# Designing a minibinder for the PhiH1 repressor-like protein

The target is the PhiH1 repressor-like protein from Halobacteria.

Target sequence: MSTAEPIMDADDMRDADWAILEVLREGRANAPLIAEQAGYSAQYVRERLGRLKQDDIVEPLGHGMYAINPEEIPNREDGDA

Starting binder sequence: SYNVYEEVKFYPDPEDGVMDVVSYFLLRGETGEEEVRRQIRELSRYSGLSEAKVRRLYDQVRREWEQ

Predicted complex (target, then binder):
């Protein structure tokens, strides 16, 4: 099955986006917790969470909490072994 | 190491910062009485909000978590 146009694919993903998703695989989290575990500022994490939410890669649970939507996560491309 | 209280300074609205930091401590399970008293005192210091206001925000987040 093909889609007419992907909203966000792996080439659009930044290193921080992948790090955010790794934290969220462990369970729901908010920006300060993600920042602590991923090593990015919470301000940058909030910006990236907003972008990931727009493409349904993460789902807001309310009160700044997020969970992943695993069916929307792009396949990770070259750059990691 | 990471000082989560500093994050409050970077929120445009300090009430949002306080609520996110409270949620951070709840996610980590840091909810003992002495821990909560310190959290409220430090959040008041970093946010500029009164301890009474921070306590109200803390109670709000706790109520919403228990739903």

All structures and binding effects described here are computed predictions rather than measurements.

## Helix 2 and the binder's N-terminal loop

The first candidate carries L27P. In the starting design, which is the current lead, Leu27 of binder helix 2 rests against target Ala29, Asn30, Leu33 and Met65. Once L27P is made, the predicted interaction is severely undermined. No reliable bound arrangement emerges, probably because proline, which lacks a backbone NH, disturbs the helix while removing much of the packing surface.

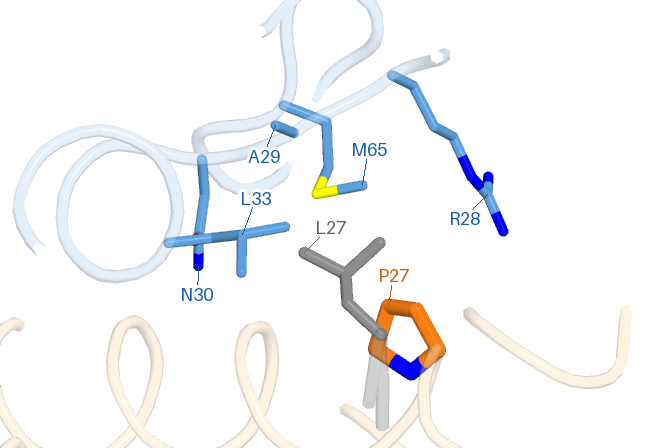
L27P is overlaid on the earlier pose, with the old side chain in gray, the new one in orange and target Arg28, Ala29, Asn30, Leu33 and Met65 in blue. Here and below, any dashes link polar atoms that lie close in one sampled model; the text counts only contacts that most of the models share.

Y2N alters the binder's N-terminal loop, where Tyr2 hydrogen-bonds to the backbone of target Pro32 and lies against Ala35 and Glu36. Next to the current lead, this variant is predicted to bind far worse. Its placement becomes uncertain. Asparagine can form hydrogen bonds, but likely lacks the reach and broad surface of tyrosine.

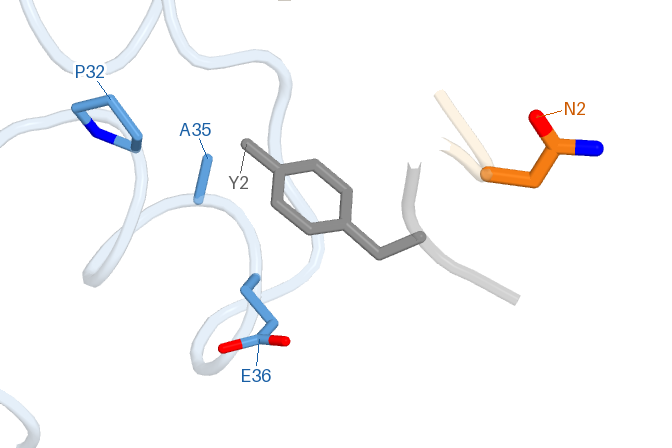
Y2N is overlaid on the earlier pose beside target Pro32, Ala35 and Glu36.

L27I puts an isomer in place of the leucine that touches target Ala29, Asn30, Leu33 and Met65. The result is a large loss of predicted affinity. Ile27 retains only the Leu33 and Met65 contacts, suggesting that a side chain branched close to the backbone fills this site less well.

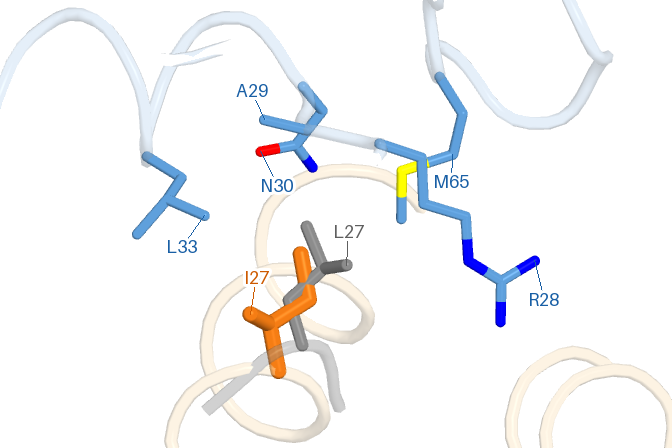
L27I is shown with target Arg28, Ala29, Asn30, Leu33 and Met65.

Y2H offers a different ring where Tyr2 meets target Pro32, Ala35 and Glu36. With this substitution, the modelled interaction is greatly weakened. His2 makes no lasting target contact, although binder Phe10 now leans on target Gln43. As with asparagine, the side chain may simply be too short.

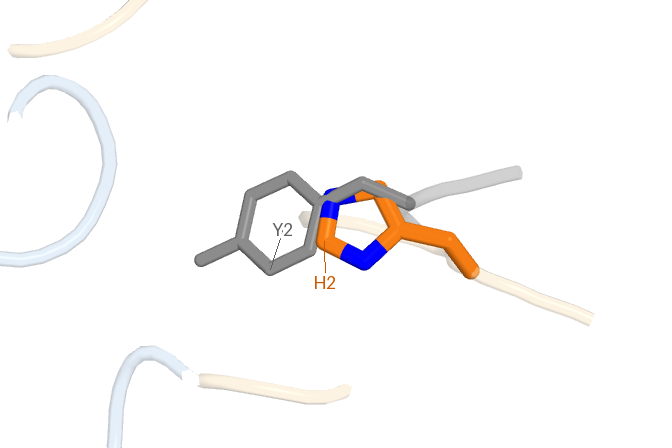
Y2H is shown with the old binder overlaid on the new pose and no target residue near enough to draw.

R28E reverses the charge of binder Arg28, a helix 2 residue that forms a salt bridge with target Glu36. This candidate is expected to bind much worse than the current lead. It has no well-defined binding mode, plausibly because two repelling carboxylates replace an attractive pair.

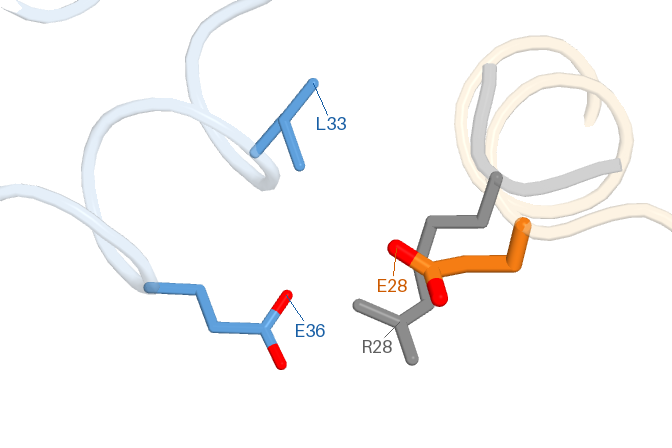
R28E is shown with target Leu33 and Glu36.

## The surface around target Leu33 and Met65

S23M changes a helix 2 serine that only grazes target Asn30 and His63. The substitution brings a gain in predicted affinity. Met23 reaches target Met65, and its long, flexible side chain probably buries nonpolar surface that serine cannot. This candidate becomes the current lead.

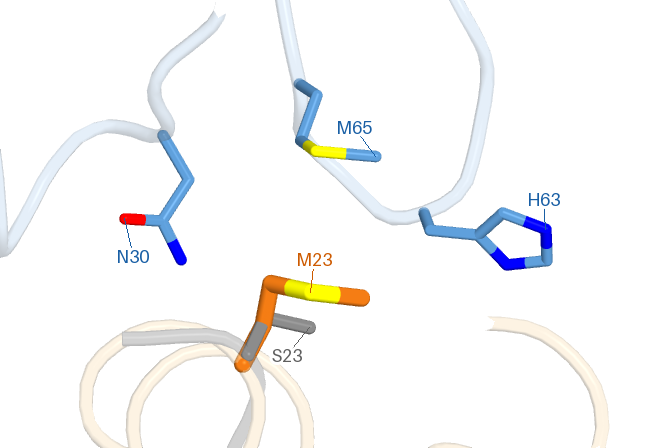
S23M is shown with target Asn30, His63 and Met65.

Y24V replaces the neighbouring binder residue, Tyr24, which covers target Pro32, Leu33 and Glu36 and hydrogen-bonds to that glutamate. Once it is made, the predicted interaction is sharply undermined. The binder cannot be placed reliably. Valine is hydrophobic, but presumably too small to span these residues, and it has no hydroxyl.

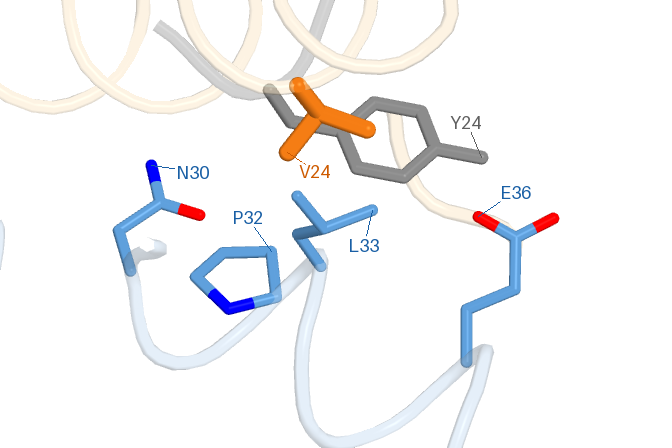
Y24V is shown with target Asn30, Pro32, Leu33 and Glu36.

L27A shortens the side chain that meets target Ala29, Asn30, Leu33 and Met65 to a methyl group. Compared with the current lead, the variant is predicted to bind far worse. No convincing complex results. Since alanine suits helices well, lost packing is the likelier cause.

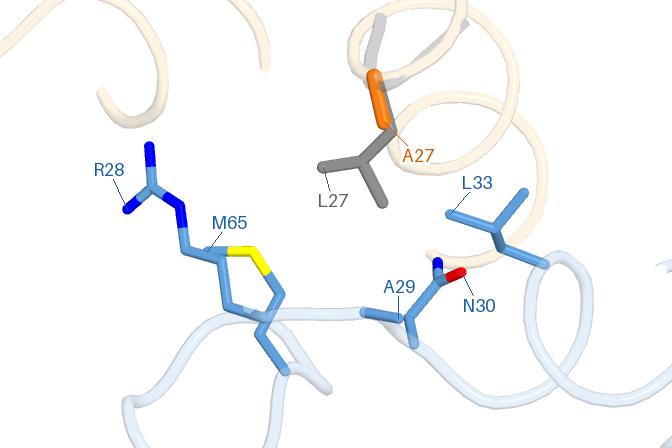
L27A is overlaid on the earlier pose with target Arg28, Ala29, Asn30, Leu33 and Met65.

## Across binder helices 1, 2 and 3

F10T lies in helix 1, where Phe10 makes only glancing contact with target Gln43 and Arg46. Predicted affinity rises. Thr10 hydrogen-bonds to target Arg46 through both its backbone and its side chain, so a small polar residue appears to suit this charged neighbour better than a loosely held ring. F10T joins S23M in the current lead.

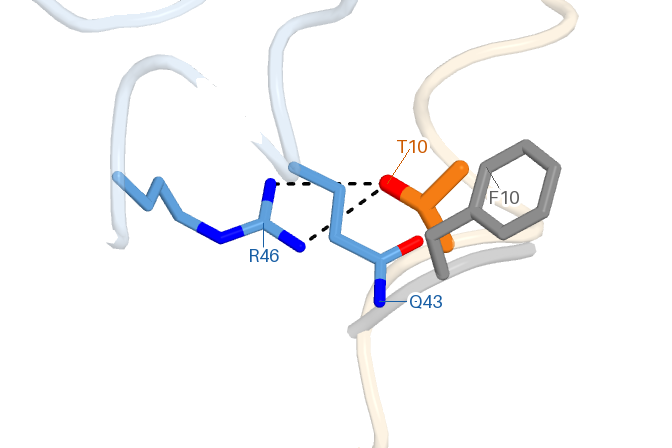
F10T is shown with target Gln43 and Arg46.

Y24E exchanges the tyrosine lying across target Pro32, Leu33 and Glu36 for an acidic residue. With the exchange made, the computed interaction is greatly weakened. The bound position is again unresolved. Like valine, glutamate gives up the ring and hydroxyl, and it may also repel target Glu36.

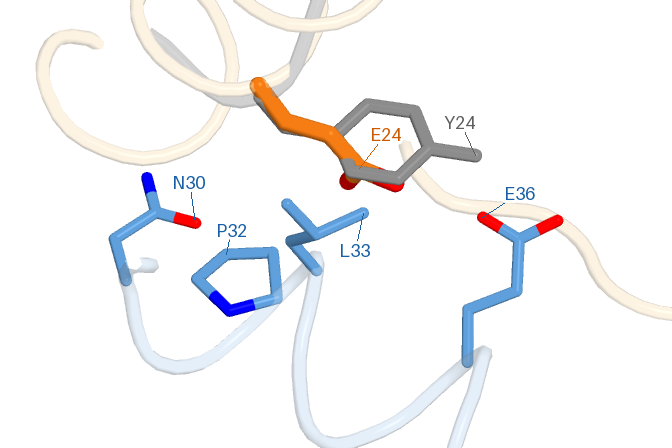
Y24E is shown with target Asn30, Pro32, Leu33 and Glu36.

L27V places valine where binder Leu27 contacts target Ala29, Asn30, Leu33 and Met65. The variant is predicted to bind about as well as the current lead, which keeps its leucine. Val27 touches only Leu33 and Met65, while binder Met23 gains a contact with target His63. Isoleucine keeps the same two contacts yet fares far worse, so these alone do not explain the outcome. Met23 and Thr10, both absent from the isoleucine candidate, may cushion the change.

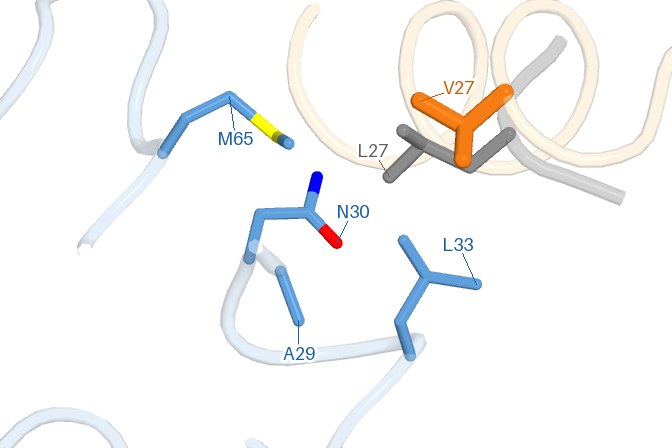
L27V is shown with target Ala29, Asn30, Leu33 and Met65.

R38H falls in binder helix 3, where Arg38 has no persistent contact with the target. Predicted affinity is essentially unchanged, and the substitution is not carried forward. His38 also stays clear of the target, which likely explains the tolerance.

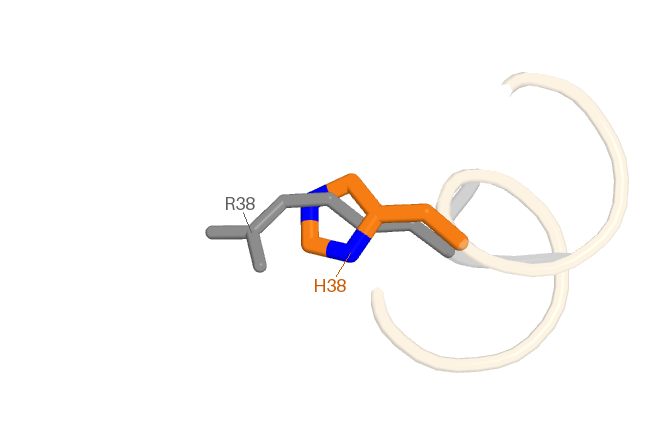
R38H is shown with no target residue close enough to draw.

## Contacts with target Asn30, Pro32 and Ala42

D20T changes Asp20 of helix 2, which hydrogen-bonds through its backbone to target Asn30 and sits against Pro32. Once D20T is made, the predicted interaction is weakened. Thr20 preserves both contacts, but binder Glu7 loses its hydrogen bond to the backbone of target Ala42. The branched side chain may shift how the binder sits, with a cost elsewhere in the interface.

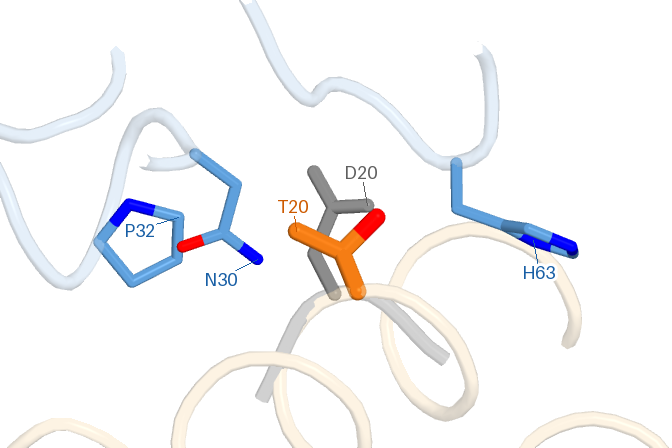
D20T is shown with target Asn30, Pro32 and His63.

D20F puts an aromatic ring at the same position, beside target Asn30 and Pro32. Next to the current lead, this candidate is expected to bind far worse. It finds no dependable placement, perhaps because the ring is too bulky for a spot where the binder's backbone approaches the target closely.

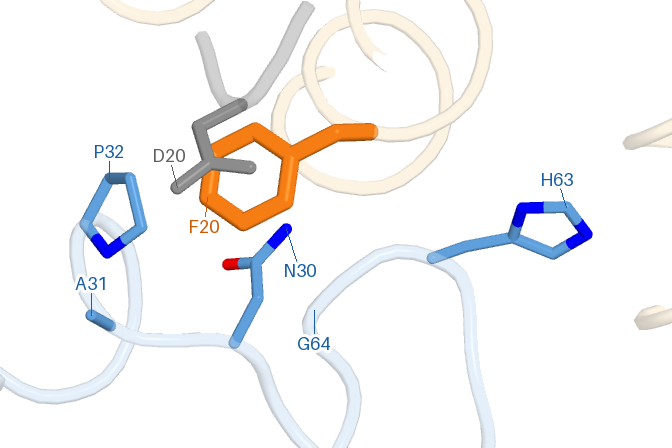
D20F is shown with target Asn30, Ala31, Pro32, His63 and Gly64.

E7F replaces the helix 1 glutamate that touches target Ala42 and hydrogen-bonds to its backbone. The outcome is a loss of predicted affinity. Phe7 contacts target Ala31, Pro32 and Ala42, but that hydrogen bond disappears, as does one between binder Tyr11 and target Arg46. The wider packing apparently does not repay the lost polar interactions.

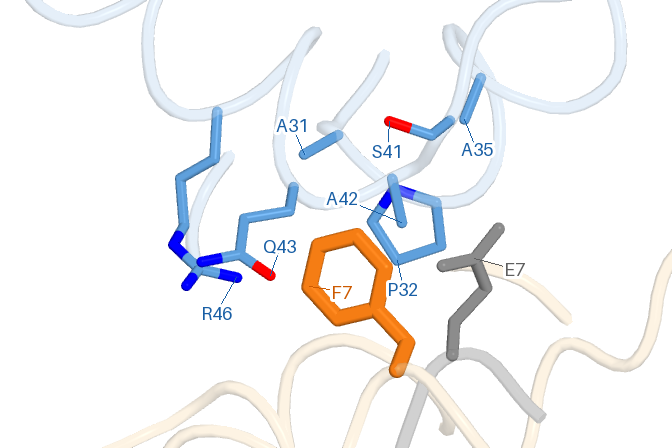
E7F is shown with target residues including Ala31, Pro32, Ala42 and Arg46.

## Around target His63 and Pro32

E64L lies in binder helix 4, where Glu64 both rests against target His63 and hydrogen-bonds to it. With this substitution, the modelled interaction is strengthened. Leu64 keeps the packing without the hydrogen bond. A plausible reason is that leucine covers the histidine ring without the cost of stripping water from a carboxylate. E64L is added to the current lead.

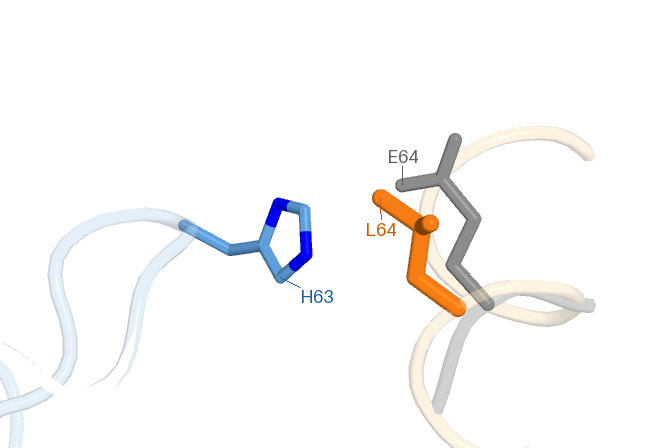
E64L is shown with target His63.

D20T is now made in the lead containing Leu64, where Asp20 still meets target Asn30 and Pro32. The variant is predicted to bind worse than the current lead. As before, Thr20 holds the local contacts while binder Glu7 loses its hydrogen bond to target Ala42, which supports the idea of an indirect effect.

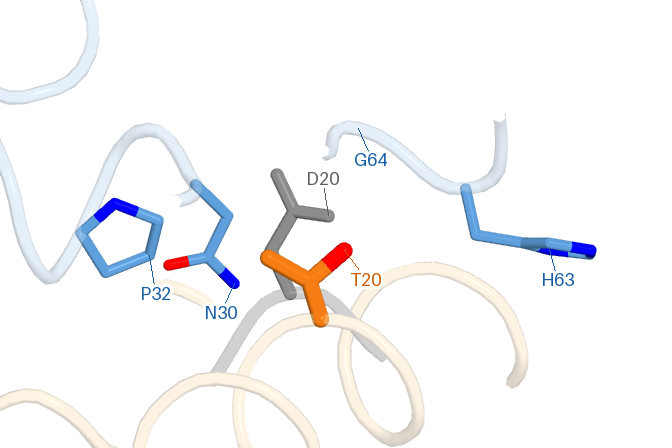
D20T is shown with target Asn30, Pro32, His63 and Gly64.

V4K lengthens a helix 1 residue, Val4, that just brushes target Pro32. Predicted affinity falls. Lys4 forms a hydrogen bond to the Pro32 backbone, while binder Tyr2 loses its own bond there along with its packing against target Ala35 and Glu36. Lysine seems to compete with the tyrosine and displace a more valuable set of contacts.

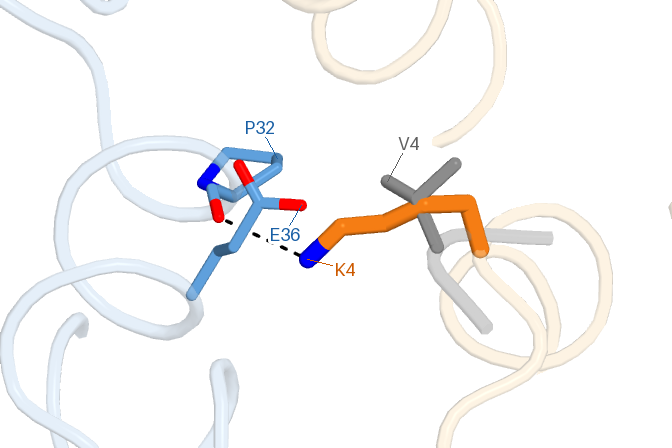
V4K is shown with target Pro32 and Glu36.

## The interface as a whole

The best design combines S23M, F10T and E64L. It is predicted to bind far better than the starting design, and its interface is modelled with confidence.

Final binder sequence: SYNVYEEVKTYPDPEDGVMDVVMYFLLRGETGEEEVRRQIRELSRYSGLSEAKVRRLYDQVRRLWEQ

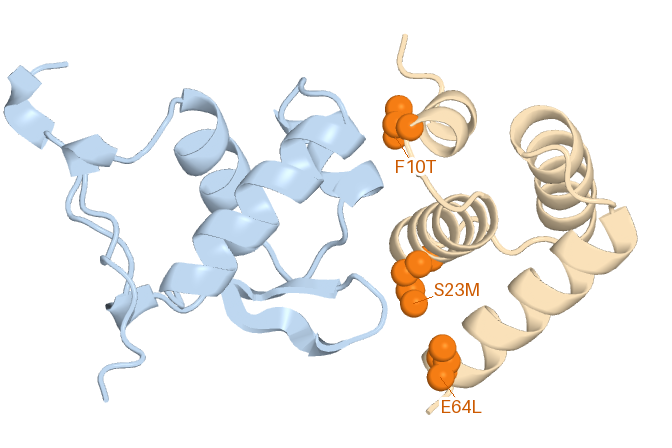
The final complex has the target in pale blue, the binder in pale orange and the side chains changed by F10T, S23M and E64L as orange spheres.

The predictions favor a binder whose helix 2 covers target Pro32, Leu33 and Met65 with Met23, Tyr24 and Leu27, while binder Tyr24 and Arg28 engage target Glu36. Position 27 is best served by leucine, although valine is tolerated in a design containing Met23 and Thr10. Around this core, the favored binder residues are a long, hydrogen-bonding Tyr2 at the Pro32 backbone, Glu7 at the Ala42 backbone, hydroxyl-bearing Thr10 and Tyr11 at Arg46, a compact Asp20 beside Asn30, and a nonpolar Leu64 against His63.

The same predictions argue against shorter side chains at binder positions 2 and 24, negative charge at 24 or 28, proline, alanine or isoleucine at 27, and threonine or a bulky ring at 20. They also disfavor new contacts that come at the expense of established hydrogen bonds, as with Phe7 and Lys4.